# Fitting a nanobody to a phage tail protein

How can a binder grip a surface that mixes oily patches with negative charge? This site on a phage tail protein from Gammaproteobacteria has strands rich in aromatic and nonpolar side chains, bordered by acidic loops. Burying the former is generally favorable, while burying the latter costs energy unless polar partners replace the displaced water.

Target sequence: MPATSQPSRDSILSDPDALSCTIYRAHETDPDGEELDMGDARVIITGQFEPPQEWDAKARADYFDGMPEEAFFTAVFASEAGSDSKGFFTVEADDYAAVTELDGSIAMFYVCERLDDGSYVMLREEDDEE

Starting nanobody: QVQLVESGGGLVQAGGSLRLSCTASGYTSGFNRMAWYRQAPGKERELVAAITRFGRTNYADSVKGRFTISRDNTKNTVSLQMDSLKPEDTAVYYCNAAVFDYSSLRTENFWGQGTQVTVSS

Computed backbone of the complex, before any changes:
């Protein structure tokens, strides 16, 4: 188990590098169910994801699934709702993050997985509208 | 247009096995989620198994340990290996694929026409 380095919720919420985002979660069982707007969070994009050195070529190909490796990022999140409130949530794999970038534009990320240290891997999605 | 084509259904005796397959075409990106649902006569459609883009699975309690969902993203194919089949597994099985539409912030679902699975005692 690597040592955890995830910053605290308060640290994330006050960090000047943190961006605002909204988290959406698809209904797990009812395909006609509305997506859940889980609520607002702050996100710090900590860097580009670097795959572990021990991965062989098949593991890398399976993980990236034909997507460019530079579209994958690491991040930490903090729900804006407090941990004792009804609105509190934790970001989960397969969530979507609508991140407001510094220029005001919205970038969409797919949350790929939560890492052992509590950070996340995210894929920046391309806009399909052209 | 997205099209999902199921195969592999049929009649099997209790304790037997079937493998369902579904291939999606007409979509240029991978689906965020692919799944199998089933509907028996007089019952509501229920989730059987789902698998996400990165391989996380979700199974109905009634099929855990007997069914295995798998996915080949390069072919946009989802499969359901069904072992130890029981008469109560008899149903029409539907392939489902879902994509999150970033402009509407809603999930769009696509469905196959269904394939009959009948398990005799």
């Amino acid at each position: 188990m690597p040592a955890t380095s995830q910053p605290s919720r308060d640290s994330i919420l006050s960090d000047p590098d943190a961006l605002s985002c909204t988290i959406y979660r698809a209904h797990e069982t009812d395909p006609d169910g509305e997506e859940l707007d889980m609520g607002d969070a702050r996100v710090i994009i900590t860097g580009q994801f670097e795959p572990p050195q021990e991965w062989d070529a098949k593991a890398r190909a399976d993980y990236f699934d034909g997507m460019p490796e530079e579209a994958f990022f690491t991040a930490v999140f903090a729900s804006e709702a407090g941990s004792d409130s009804k609105g509190f949530f934790t970001v989960e794999a397969d969530d979507y993050a609508a991140v407001t970038e510094l220029d005001g534009s919205i970038a969409m990320f797919y949350v790929c997985e939560r890492l052992d240290d509590g950070s996340y891997v995210m894929l920046r999605e391309e806009d399909d509208e052209e | 247009q997205v099209q999902l084509v199921e195969s592999g259904g049929g009649l099997v005796q209790a304790g037997g096995s079937l493998r369902l397959s579904c291939t999606a075409s007409g979509y240029t990106s991978g689906f965020n989620r692919m799944a199998w649902y089933r509907q028996a006569p007089g019952k509501e459609r229920e989730l059987v198994a789902a698998i996400t883009r990165f391989g996380r699975t979700n199974y109905a309690d009634s099929v855990k340990g007997r069914f295995t969902i798998s996915r080949d993203n390069t072919k946009n194919t989802v499969s359901l290996q069904m072992d130890s089949l029981k008469p109560e597994d008899t149903a029409v099985y539907y392939c489902n694929a879902a994509v999150f539409d970033y402009s509407s912030l809603r999930t769009e679902n696509f469905w196959g026409q269904g394939t009959q699975v009948t398990v005799s005692s």

Numbering is sequential along each chain and follows no antibody scheme. All structures and outcomes here are inferred from computational predictions, not measured. Each variant is compared with the template, the best design so far.

## CDR3 and the target's strands

What is the expected outcome of T107H + N109D, both in CDR3?

Result: Binding is likely impaired. H107 keeps threonine's hydrogen bonds to target E35 and adds contacts with target A26 and Y96. D109, however, loses asparagine's hydrogen bond to the backbone of target P31. That loss, or the added negative charge near an acidic loop, may outweigh the gains. The starting design remains the template.

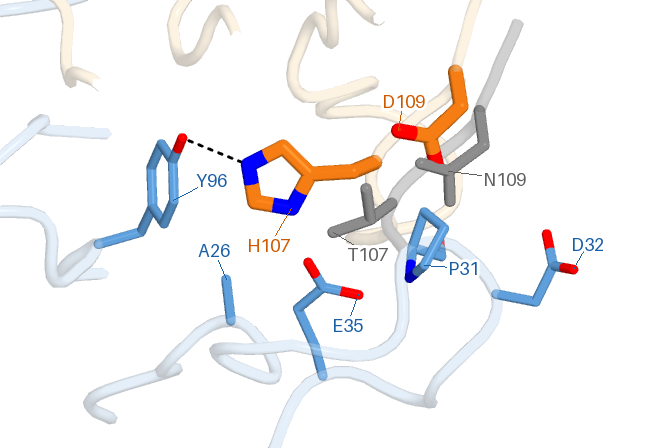
T107H + N109D beside target P31, E35 and Y96, with old side chains gray, new ones orange and target residues blue. Only one of the repeated predictions is pictured each time, with dashes for its possible hydrogen bonds; some don't hold up in repeat predictions, and the text doesn't count them.

How would Y102W + N109H change engagement with the target?

Result: It is predicted to strengthen engagement, and both substitutions enter the template. Like tyrosine, W102 touches target Y96 and M108 and hydrogen-bonds to E125, but it also reaches target A97, A98 and F109. H109 rests against target P31 without the earlier hydrogen bond, so tryptophan's broader ring is the likelier, though unproven, source of the gain.

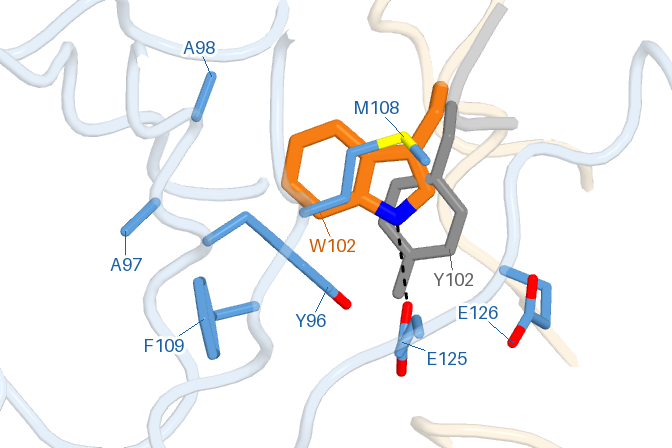
Y102W beside target Y96, A97, A98, M108 and F109.

## CDR2 and neighboring CDR1

Is R53S + F54H a stronger or weaker binder than the template?

Result: A much weaker one, by prediction. In the template's CDR2, F54 sits in a pocket formed by target Y63, F72, Y110 and C112, while R53 only grazes the surface. The variant cannot be placed reliably, so its contacts are unknown. A smaller, more polar ring plausibly suits this pocket poorly.

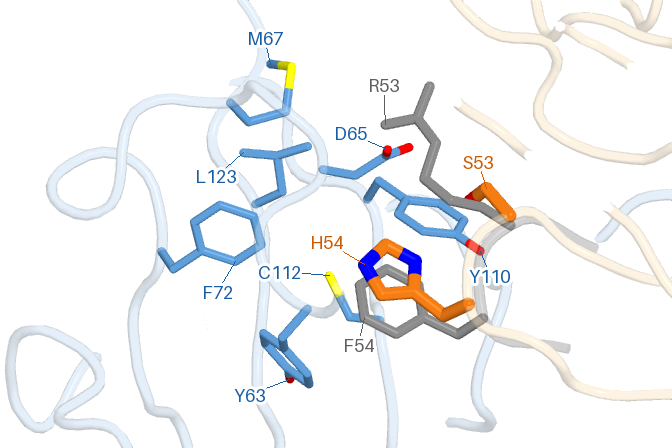
R53S + F54H with target Y63, F72, Y110 and C112.

Would you expect F54Y + E108V to help the binder engage?

Result: Yes, it is expected to help, and both substitutions carry forward. Y54 keeps phenylalanine's pocket partners, and CDR3 position 108 makes no lasting contact before or after. Elsewhere, binder R53 gains a salt bridge to target D65, and binder R56 switches from target D94 to E92. Removing a negative charge may suit this acidic target, but the contacts offer no clear explanation.

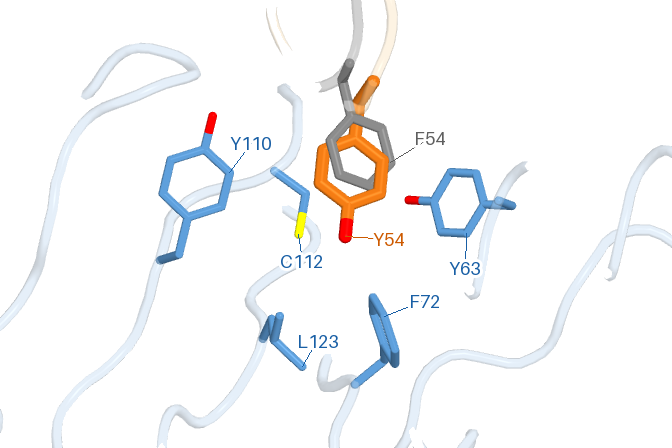
F54Y among target Y63, F72, Y110 and C112.

What binding outcome would you expect from S29N + R33H in CDR1?

Result: Binding is likely severely impaired. In the template, S29 touches target M67, and R33 hydrogen-bonds to the backbone of target H27 and E28. No dependable arrangement emerges for the variant. Histidine may be too short to replace arginine, although S29N could also contribute.

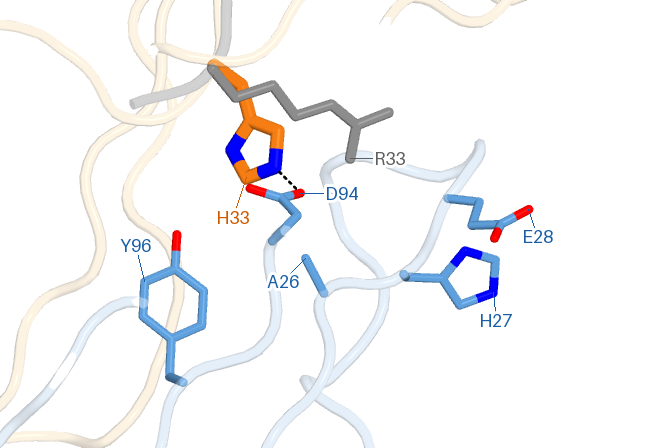
R33H near target H27, E28 and D94.

How would Y54L + R106N alter engagement?

Result: It greatly weakens predicted engagement. L54 retains target Y63 and C112 and reaches E113, but loses F72 and Y110. CDR3 position 106 only brushes target E35 with either side chain, so the lost contact between aromatic rings seems the likelier cause.

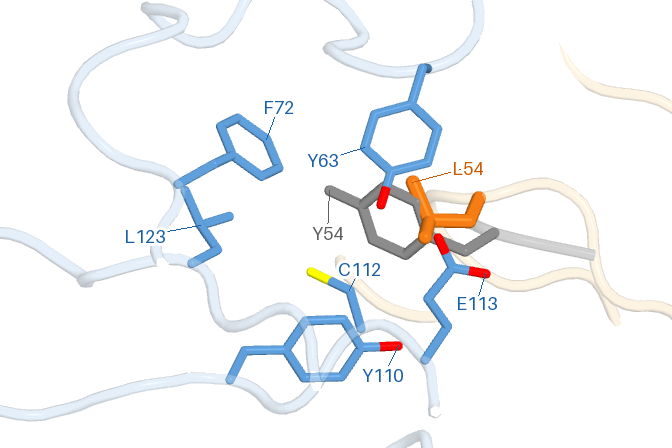
Y54L with target Y63, F72, Y110, C112 and E113.

## Around target Y24 and Y96

Does N58Y + L105F + R106M make a stronger binder or a weaker one?

Result: A far weaker one is predicted. Y58 in CDR2 settles against target T29, which asparagine only skims. F105 keeps leucine's contact with target Y24 and adds M108, while M106 stays marginal. Meanwhile, binder F100 loses target Y24, and binder W102 loses target Y96 and A97. The added bulk may dislodge these CDR3 neighbors.

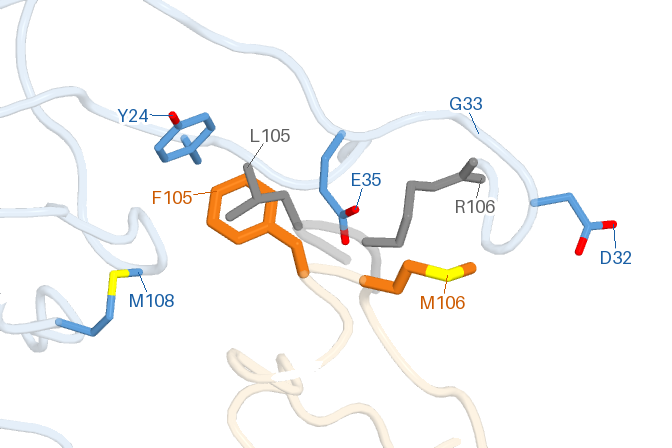
L105F + R106M near target Y24, E35 and M108.

Should G30V + N32D in CDR1 help the binder engage?

Result: No, predicted engagement seems unaffected, and the template stays. V30 adds only a glancing touch on target D65. D32 keeps asparagine's hydrogen bond to target Y96 but loses the one to target E125, which now pairs with binder R53. These exchanges may roughly cancel.

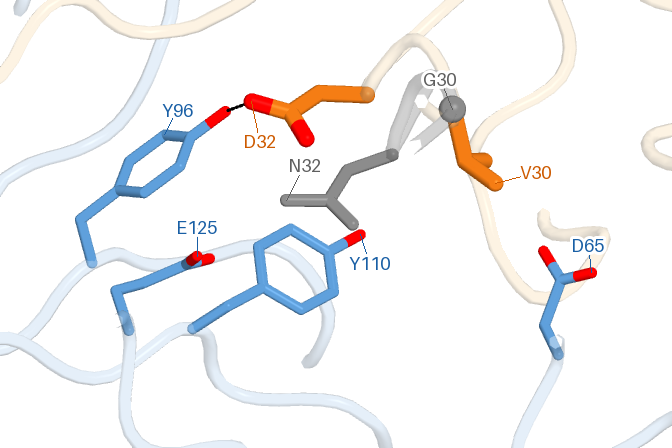
G30V + N32D with target D65, Y96, Y110 and E125.

How is R33K + F100V expected to compare with the template?

Result: Binding is likely much impaired. K33 forms a salt bridge with target D94 but gives up arginine's bonds to the target backbone. V100 keeps target Y96 and loses Y24, while binder W102 loses target A97 and A98. Positive charge alone may be insufficient at position 33, though the smaller side chain at 100 could also explain the drop.

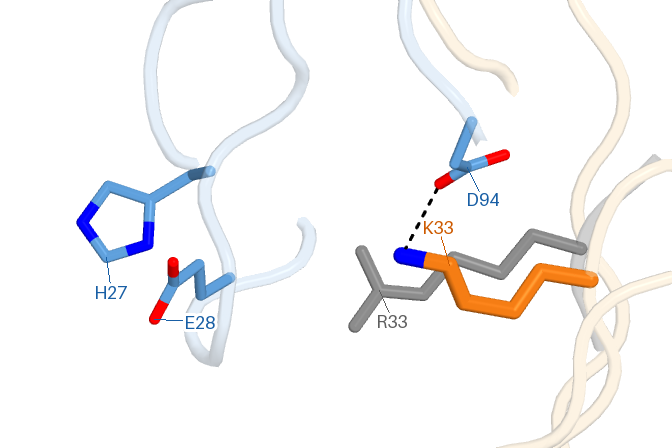
R33K beside target H27, E28 and D94.

What would R33H + W102I do to engagement?

Result: It sharply weakens modelled engagement, leaving no trustworthy binding geometry. The variant removes both the arginine that holds the target backbone at H27 and E28 and the tryptophan that covers target Y96, A97, A98 and M108. Either loss could be responsible.

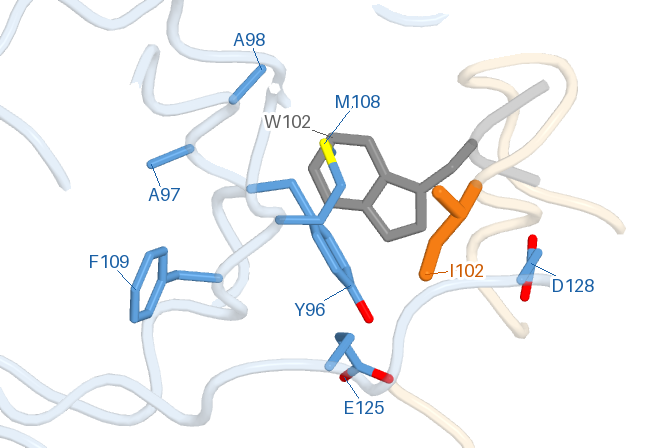
W102I with target Y96, A97, A98 and M108.

## The CDR2 pocket and the surrounding loops

Is N32D + Y54F + A98M stronger or weaker than the template?

Result: It is a stronger binder in the prediction and becomes the template. M98 in CDR3 reaches target A26, whereas alanine has no stable partner. F54 exchanges target Y63 for M67 and L123, keeping the rest of the pocket. D32 still bonds to target Y96 but lies near target E125, a repulsion perhaps eased by the salt bridge from binder R53 to that glutamate. Since N32D changes little alongside G30V, the new nonpolar contacts are a plausible source of the gain.

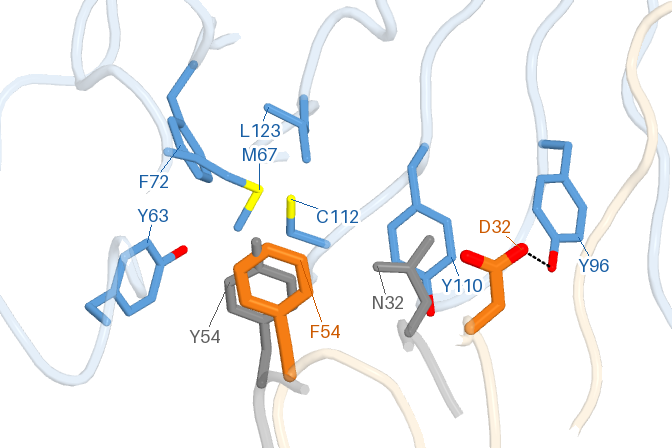
N32D + Y54F among target M67, F72, Y96, Y110 and L123.

Would you expect G30V + S104T to help?

Result: No, computed engagement is about the same, and neither substitution is kept. Valine again brushes target D65, where glycine has no steady contact, and CDR3 position 104 finds no consistent partner as serine or threonine.

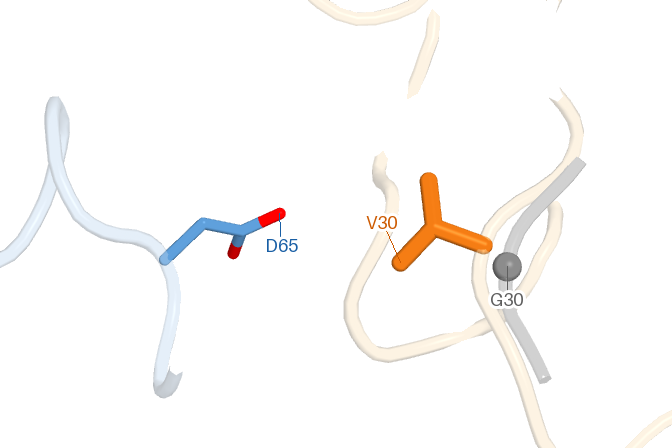
G30V near target D65.

What is the expected outcome of F54M + F100Y + H109Y?

Result: Binding is likely heavily impaired, and the modelled complex is too uncertain to interpret. In the template, F54 fills the pocket, F100 lies against target Y24 and Y96, and H109 now bonds to the backbone of target P31. Losing the ring at 54 echoes the leucine variant, but either new tyrosine might also fit badly.

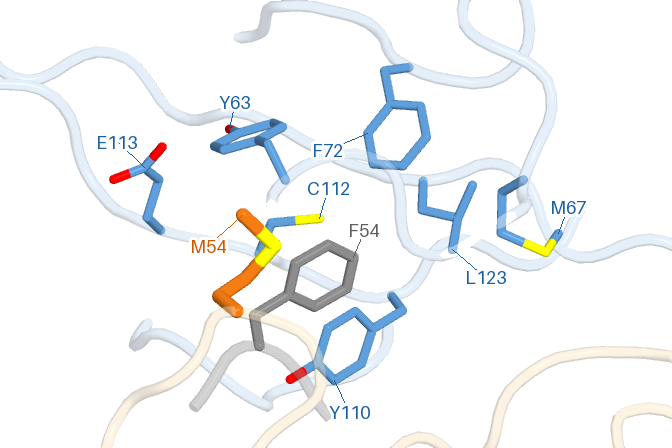
F54M with target M67, F72, Y110, C112 and L123.

How would F54P + R56E change engagement?

Result: It is predicted to weaken engagement drastically, with no reliable placement of the binder. Proline removes the aromatic ring from the pocket and constrains the CDR2 backbone. Glutamate replaces the arginine paired with target D94, potentially turning attraction into repulsion.

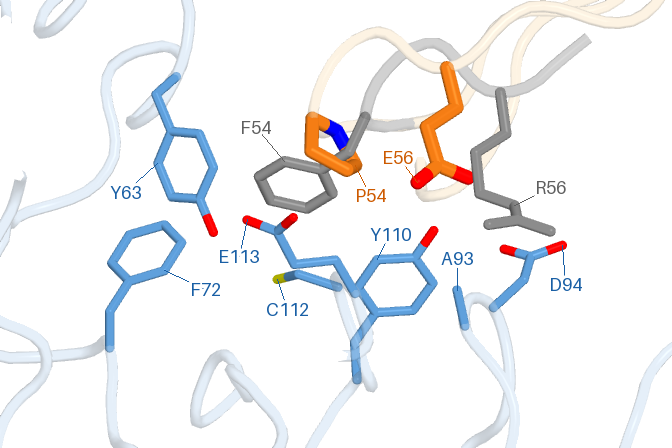
F54P + R56E with target F72, D94, Y110 and C112.

Does F100H + L105I give a stronger binder or a weaker one?

Result: Neither; it is predicted to bind equivalently, so the template stands. H100 keeps target Y96 and trades Y24 for a hydrogen bond to target E35, which may compensate. I105 preserves leucine's contact with target Y24.

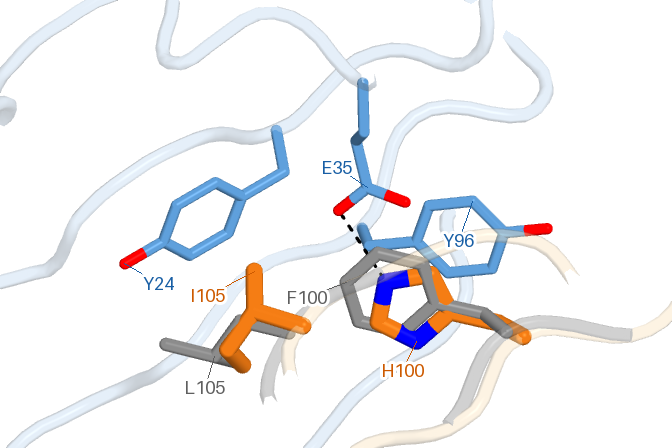
F100H + L105I beside target Y24, E35 and Y96.

## The whole interface

The best design carries N32D + A98M + Y102W + E108V + N109H, with position 54 back at phenylalanine. It is predicted to bind far better than the starting nanobody, and its interface is modelled with confidence.

Final sequence: QVQLVESGGGLVQAGGSLRLSCTASGYTSGFDRMAWYRQAPGKERELVAAITRFGRTNYADSVKGRFTISRDNTKNTVSLQMDSLKPEDTAVYYCNAMVFDWSSLRTVHFWGQGTQVTVSS

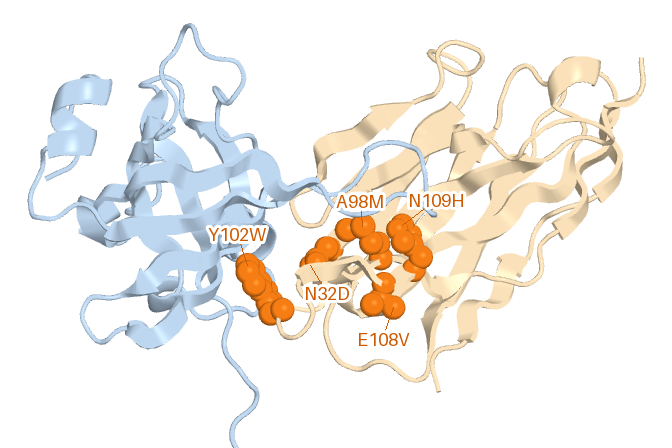
The final complex, with the target pale blue, the binder pale orange and side chains that differ from the start as orange spheres.

What does this target want from a binder? Because the substitutions come in groups, individual roles remain inferences. The predictions favor phenylalanine or tyrosine at binder position 54, against target F72, Y110 and C112, and tryptophan at 102, across the strands bearing target Y96 and M108. They also favor keeping arginine at 33 for the backbone of target E28, and at 56 for target D94. Methionine at binder position 98 and a neutral residue at 108 accompany predicted gains, while position 100 accepts phenylalanine or histidine.

The predictions disfavor variants that put a nonaromatic residue or histidine at binder position 54, shorten R33, shrink W102, crowd position 105, or place an acid at 56 or 109.